Scientist: What surface does the binder cover on this target, the retrotransposon gag domain-containing protein from Plectus sambesii?

Colleague: A largely helical face with adjoining loops, where hydrophobic patches lie among charged side chains. Every structure and binding effect here comes from computation, not laboratory measurement.

Scientist: The target sequence is: MNLLLPALPQFNGNDEDFPSWLAQFSAALHYSKVEKSEEKRNLLLMCISQRVGCTLISVCKQKNVATEVDFDELMLQLTLNYRTTPIQLAEYNRLFSLRQQPGQSAREFASQIGHIAGYCQFPIDLKRVQAIVFSMGFWDDNICAQLIQRDHKSMEPALQLARQLESIGIEMKRTSGNRPAN

The starting minibinder is: MTKEEKKEVLEELADQFIEFLANSDDSMAEKRRKAVMFGTFLYLALENDMTEEEMRQTLKEIENA

Structure prediction before any mutation:
């Protein structure tokens, strides 16, 4: 390999990003003048996340995707699995079951929700989904109850209230520290 | 229905679900269970040809589950 490749576009499995990523990846292949199938396959494998790689291994019947599956087949499987692919039911269940962890601040939990929700690429207004998940997943049930009663339609005001409630120690006598699973 | 019409109905139903959670006497455990069911409903509504009436009826069933 005697040419420096441009900065490689990374695909993390967000199917809303797939068309844009595919265009950038195709441009990188064209610019680099890589022509051999094995070289294209190696470049592709450098441009996908571990999660996407695991998906390719699964759909390719556990073949070694680095050696046993040619580039055109890998691109076909990516396209079939990620072309505007709906979010899998398991990812919806993961998000709606998300719980604040012991030692995780309200701000850290809110950031985690925003990150996961953005990664899942919901096609509806995510503010309401994030508000539901945050208010239901907060680790202290009394704080959750107060957040829910305020009917928050976005996560930011719920976070502000949750931080205030943590600061004044409301319900400190309840088991605030050690509720591992619900 | 069009994709845009479906999204508008689902946003309305999400508002309705938030209001349900705020006004319901359900325990926190029941509310969490219904929120997971709401997530499943969103998946099914977005992935299938559900009518507006079917979507509204499904939310009523979730609230009463």
């Amino acid at each position: 390999m005697n040419l420096l490749l441009p900065a490689l576009p990374q695909f993390n499995g967000n199917d809303e990003d797939f068309p844009s990523w595919l265009a950038q990846f195709s441009a990188a292949l064209h610019y680099s003048k890589v022509e051999k199938s094995e070289e294209k396959r190696n470049l592709l494998l450098m441009c996908i996340s571990q999660r996407v790689g695991c998906t390719l291994i699964s759909v390719c019947k556990q073949k070694n995707v680095a050696t046993e599956v040619d580039f055109d087949e890998l691109m076909l499987q990516l396209t079939l699995n990620y072309r505007t692919t709906p979010i899998q039911l398991a990812e919806y269940n993961r998000l709606f079951s998300l719980r604040q962890q012991p030692g995780q601040s309200a701000r850290e939990f809110a950031s985690q929700i925003g990150h996961i929700a953005g990664y899942c690429q919901f096609p509806i207004d995510l503010k309401r989904v994030q508000a539901i998940v945050f208010s239901m997943g907060f680790w202290d049930d009394n704080i959750c109850a107060q957040l829910i009663q305020r009917d928050h339609k976005s996560m930011e005001p719920a976070l502000q209230l949750a931080r205030q409630l943590e600061s004044i120690g409301i319900e400190m006598k309840r088991t605030s520290g050690n509720r591992p699973a619900n | 229905m069009t994709k845009e019409e479906k999204k508008e109905v689902l946003e309305e139903l999400a508002d309705q679900f938030i209001e349900f959670l705020a006004n319901s006497d359900d325990s926190m455990a029941e509310k969490r269970r219904k929120a997971v069911m709401f997530g499943t409903f969103l998946y099914l509504a977005l992935e299938n040809d559900m009518t507006e009436e079917e979507m509204r009826q499904t939310l009523k069933e979730i609230e009463n589950a």

Take M28Y+F38S+E47D. In the binder's second helix, M28 rests on target M136, C144 and I148, F38 on target F96 and I132, and E47 has no steady partner. Is the prediction better, worse or a tie?

Colleague: Far worse, with no reliable pose. Two hydrophobic contacts change at once, so either could be responsible.

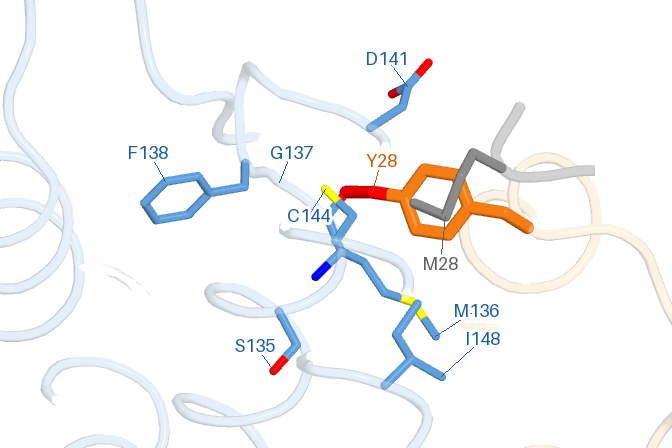
M28Y near target M136, C144 and I148, with the old side chain gray, the new one orange and target residues blue. Only one of the repeated predictions is pictured each time, with dashes for its possible hydrogen bonds; the text goes by what most predictions agree on, which may be fewer bonds.

Scientist: What does R32F+G39A do to affinity? Binder R32 touches target R99, hydrogen-bonds to the M136 backbone and forms a salt bridge with D141. Binder G39 grazes target Y92 and F96.

Colleague: Predicted affinity falls sharply, again without a dependable pose. Phenylalanine cannot supply arginine's polar bonds, though the added methyl at 39 might also matter.

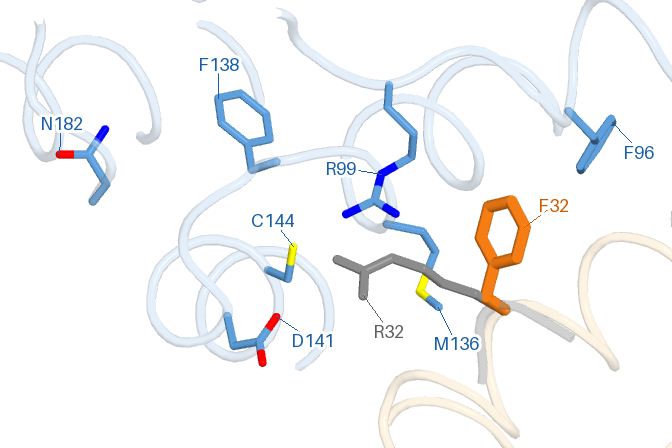
R32F near target R99, M136 and D141.

Scientist: Suppose we introduce R32S+V36I+Y43Q. Besides R32, that replaces V36, which brushes target N93, F96 and S97, and Y43, which lies against target Q88, L89 and Y92.

Colleague: Binding would likely weaken greatly. The binder adopts another pose, with I36 on target M136 and S32 and Q43 making only glancing contacts. Losing two large anchoring side chains may explain it.

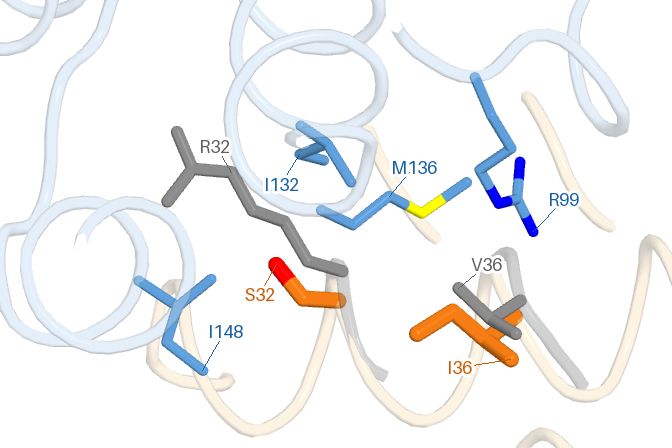
R32S and V36I near target R99, I132, M136 and I148, with the old binder overlaid on the new pose.

Scientist: How would you class E19D+L44W? E19, in the first helix, just reaches target D151, and L44 has no steady contact.

Colleague: Better, by prediction, so this mutant becomes the parent sequence. Neither new residue holds the target steadily. Binder E11 gains contact with target R128, but the cause of the improvement is unclear.

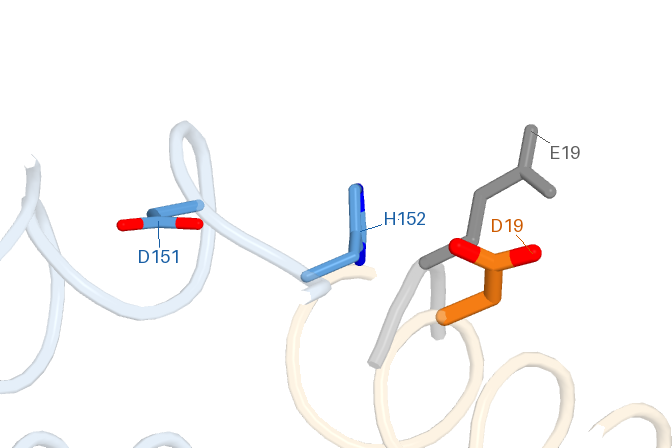
E19D near target D151 and H152.

Scientist: How does L21Y+A22E affect affinity? L21 sits on target M136, while A22 touches I148 and hydrogen-bonds through its backbone to Q149.

Colleague: It greatly reduces predicted affinity. Y21 reaches target M136 and I148, and E22 touches I148 and Q149, but the pose shifts and binder E11 loses its hydrogen bond to the target D125 backbone. The added bulk may displace the first helix.

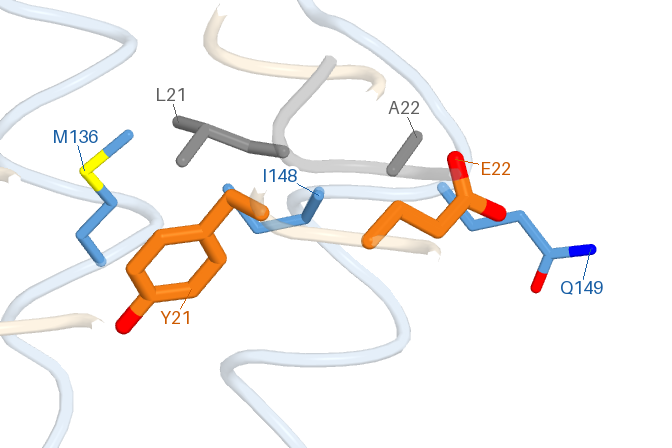
A22E and L21Y near target M136, I148 and Q149.

Scientist: What would happen with A22T+L42I? That changes A22 again, along with L42, which leans on the target loop at P123 and I124.

Colleague: Binding would probably be much weaker. T22 hydrogen-bonds to the target I148 backbone, but I42 moves to Y92 and L126, and binder L10 and E11 lose loop contacts. Isoleucine's different branching may loosen that grip.

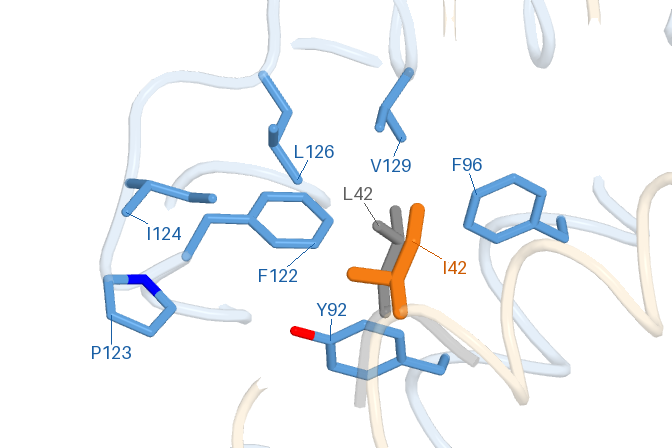
L42I near target Y92, P123, I124 and L126.

Scientist: Better, worse or level for K7R+E11K+A22V? Alongside A22, it changes K7, which skims the target's P123 to D125 stretch, and E11, which touches I124, bonds to the D125 backbone and pairs with R128.

Colleague: About level in the prediction, so the parent sequence stays. R7 touches target P123, K11 keeps I124 and V22 meets D151. Binder D19 now pairs with target R128, perhaps compensating for the lost glutamate.

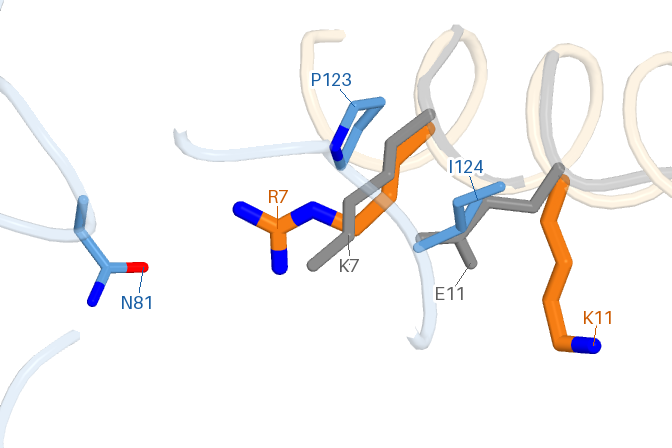
E11K and K7R near target P123 and I124, with the old binder overlaid on the new pose.

Scientist: Does affinity change with L10Y+D15L? L10 rests on target P123 and I124, and D15 forms a salt bridge with R128.

Colleague: Predicted affinity drops steeply. The pose shifts, Y10 lies on target I124 and L126, and L15 touches R128 without a charge to pair with it. Either bulk or the missing charge could be the cause.

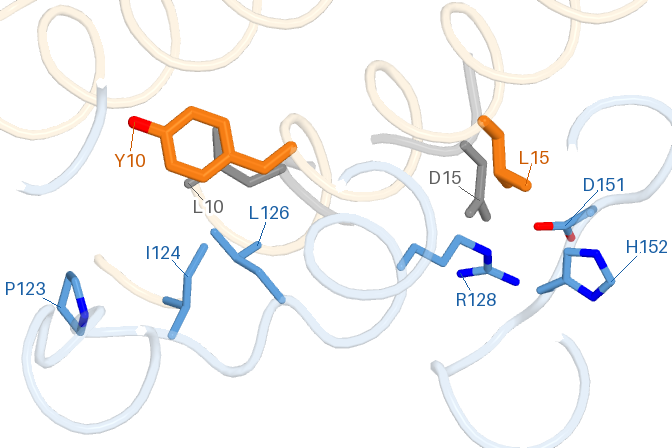
L10Y and D15L near target P123, I124, L126 and R128.

Scientist: Suppose we make K7M+A14Q, changing the lightly engaged K7 and also A14, which sits against target R128.

Colleague: Binding would probably weaken. M7 touches target I124 and Q14 stays on R128, but binder L10 loses P123 and E11 its bond to D125. The longer side chain at 14 may crowd the helix.

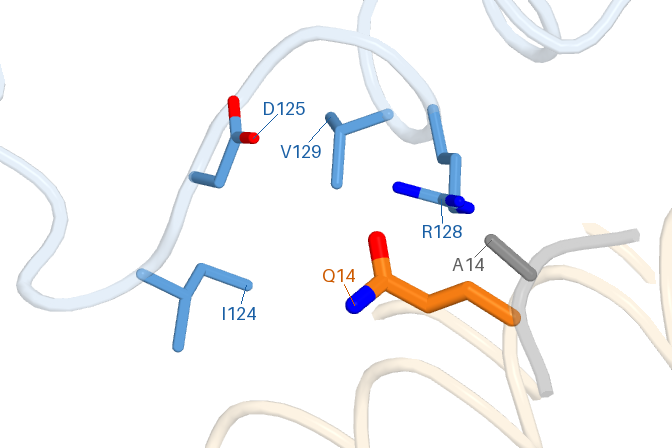
A14Q near target I124, D125 and R128.

Scientist: Where does L10M+L46M land? Both leucines touch target P123, with L10 also on I124 and L46 on Q121.

Colleague: A predicted tie, leaving the parent sequence unchanged. M10 keeps target P123, and M46 spans Q121, F122 and P123. Flexible, nonpolar methionine seems a workable substitute for leucine here.

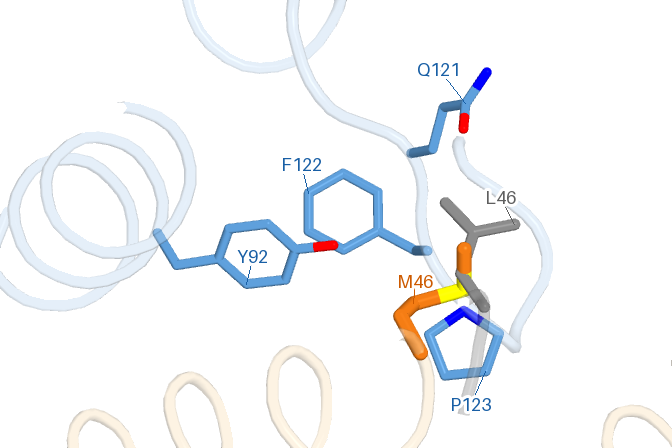
L46M near target Q121, F122 and P123.

Scientist: What does L10Y+D19N do to affinity? L10 holds that same loop, and D19 has no steady partner.

Colleague: It reduces it heavily in the model. Y10 touches only target I124, N19 remains unengaged, and binder E11 loses its D125 bond. Both Y10 mutants fare badly, suggesting that the ring fits poorly.

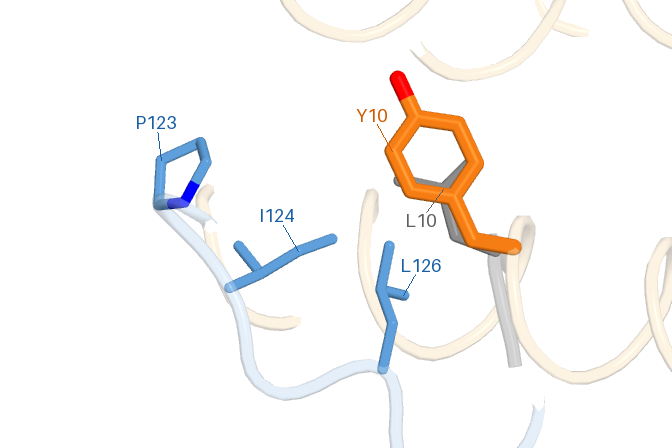
L10Y near target P123, I124 and L126.

Scientist: What if we introduce L10F+R32S+L46F, replacing both leucines on target P123 and the arginine paired with D141?

Colleague: Binding would likely be far weaker. F10 has no steady contact, though F46 lies on target P123 and I124. S32 hydrogen-bonds to target R99 but loses D141 and M136. Both ends of the interface seem to suffer.

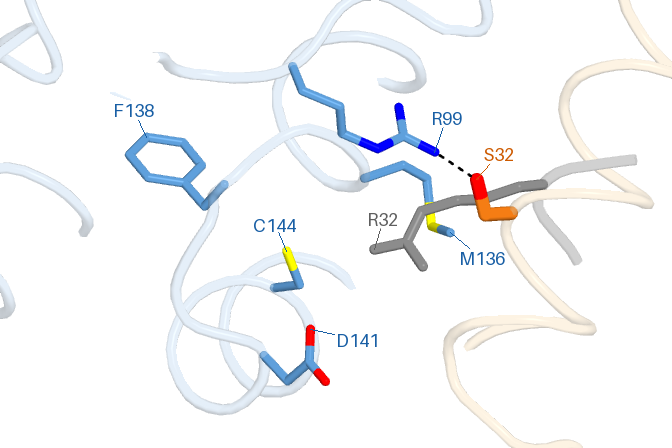
R32S near target R99, M136 and D141.

Scientist: How would you rate D15E+R32H? The old residues form salt bridges with target R128 and D141, respectively.

Colleague: Far worse, as predicted binding goes. E15 pairs with both target R128 and K153, and H32 keeps R99 and the M136 backbone bond. The D141 salt bridge disappears, a plausible cause, since histidine is shorter and mostly uncharged.

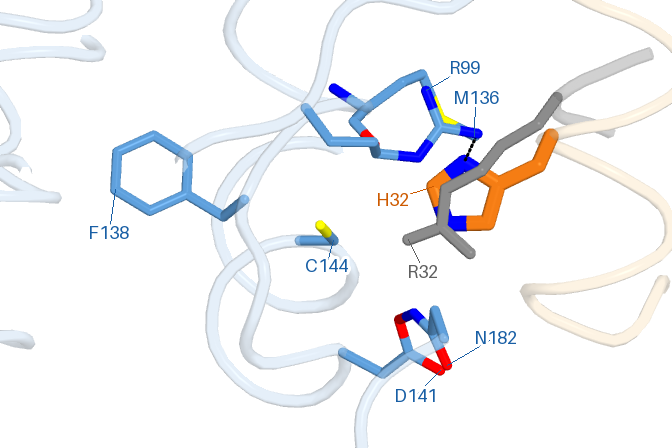
R32H near target R99, M136 and D141.

Scientist: What happens to affinity with E4L+E47T? E4 has no steady contact, and in the parent sequence E47 pairs with target R83.

Colleague: Predicted affinity rises, and this becomes the parent sequence. Neither L4 nor T47 engages the target steadily, so the R83 bridge appears dispensable. Binder D15 gains a bridge to target K153 and A35 meets M136, so the benefit may be indirect.

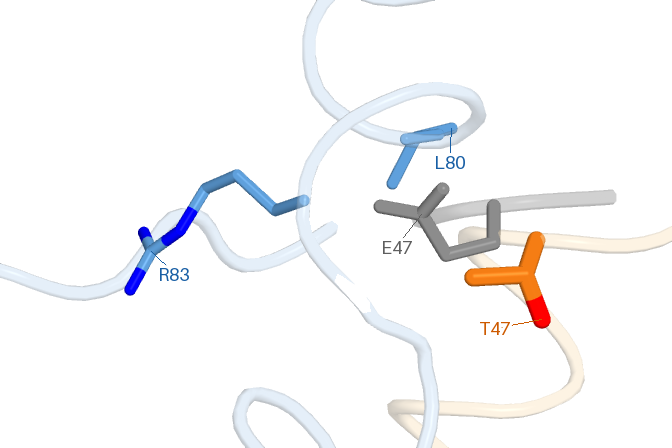
E47T near target L80 and R83.

Scientist: Suppose we add A35N+Y43F+T47V. A35 touches target M136, Y43 covers T85, Q88, L89 and Y92, and T47 has no steady partner.

Colleague: Binding would likely improve, giving a new parent sequence. N35 and F43 keep the same partners, and V47 stays unengaged. The ring at 43 apparently suffices without its hydroxyl, but the contacts don't reveal which substitution helps.

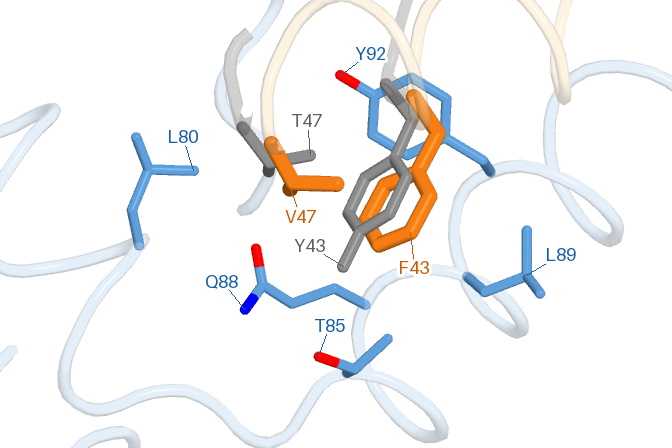
Y43F and T47V near target T85, Q88, L89 and Y92.

Scientist: Is D15Q+R32Y better, worse or a tie? D15 now pairs with target R128 and K153, while R32 pairs with D141 and bonds to the M136 and F138 backbones.

Colleague: Far worse in the prediction, with no trustworthy pose. Both substitutions remove a charge, and losing those salt bridges is the likely reason.

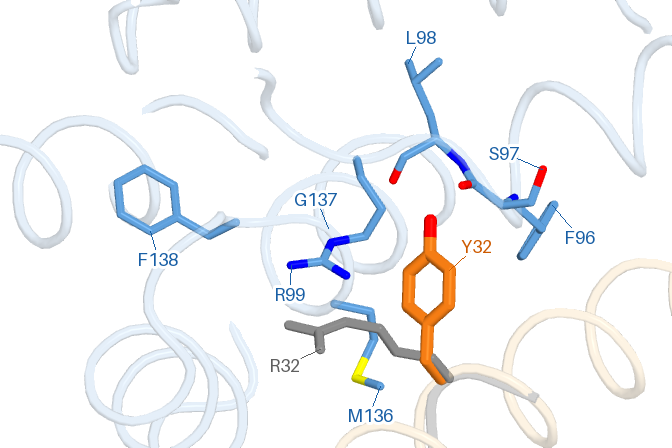
R32Y near target R99, M136 and F138, with the mutant overlaid on the earlier design's pose.

Scientist: Which design comes out best?

Colleague: The one carrying E4L+E19D+A35N+Y43F+L44W+E47V. It is predicted to bind far better than the start, with a confidently modelled interface.

Its sequence is: MTKLEKKEVLEELADQFIDFLANSDDSMAEKRRKNVMFGTFLFWALVNDMTEEEMRQTLKEIENA

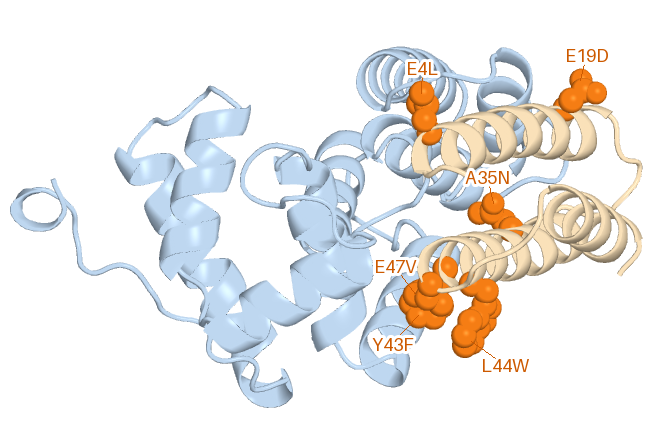
The final complex, with the target pale blue, the binder pale orange and side chains that differ from the start as orange spheres.

Scientist: So what does this target want from a binder?

Colleague: The predictions favor arginine at binder position 32, reaching target D141 and the M136 and F138 backbones. Every mutant replacing it fares far worse, though always alongside other substitutions. They also favor acidic D15 facing target R128 and K153, supported by E11.

The target's P123 loop suits leucine at binder 42 and leucine or methionine at 10 and 46. The best design also sets an aromatic ring at 43 against target L89 and Y92, with I18 on I132, L21 on M136 and M28 on C144. The predictions argue against rings at 10 and, more tentatively, against enlarging 14, putting bulk at 21 and 22 together, or stripping hydrophobic side chains from the second helix.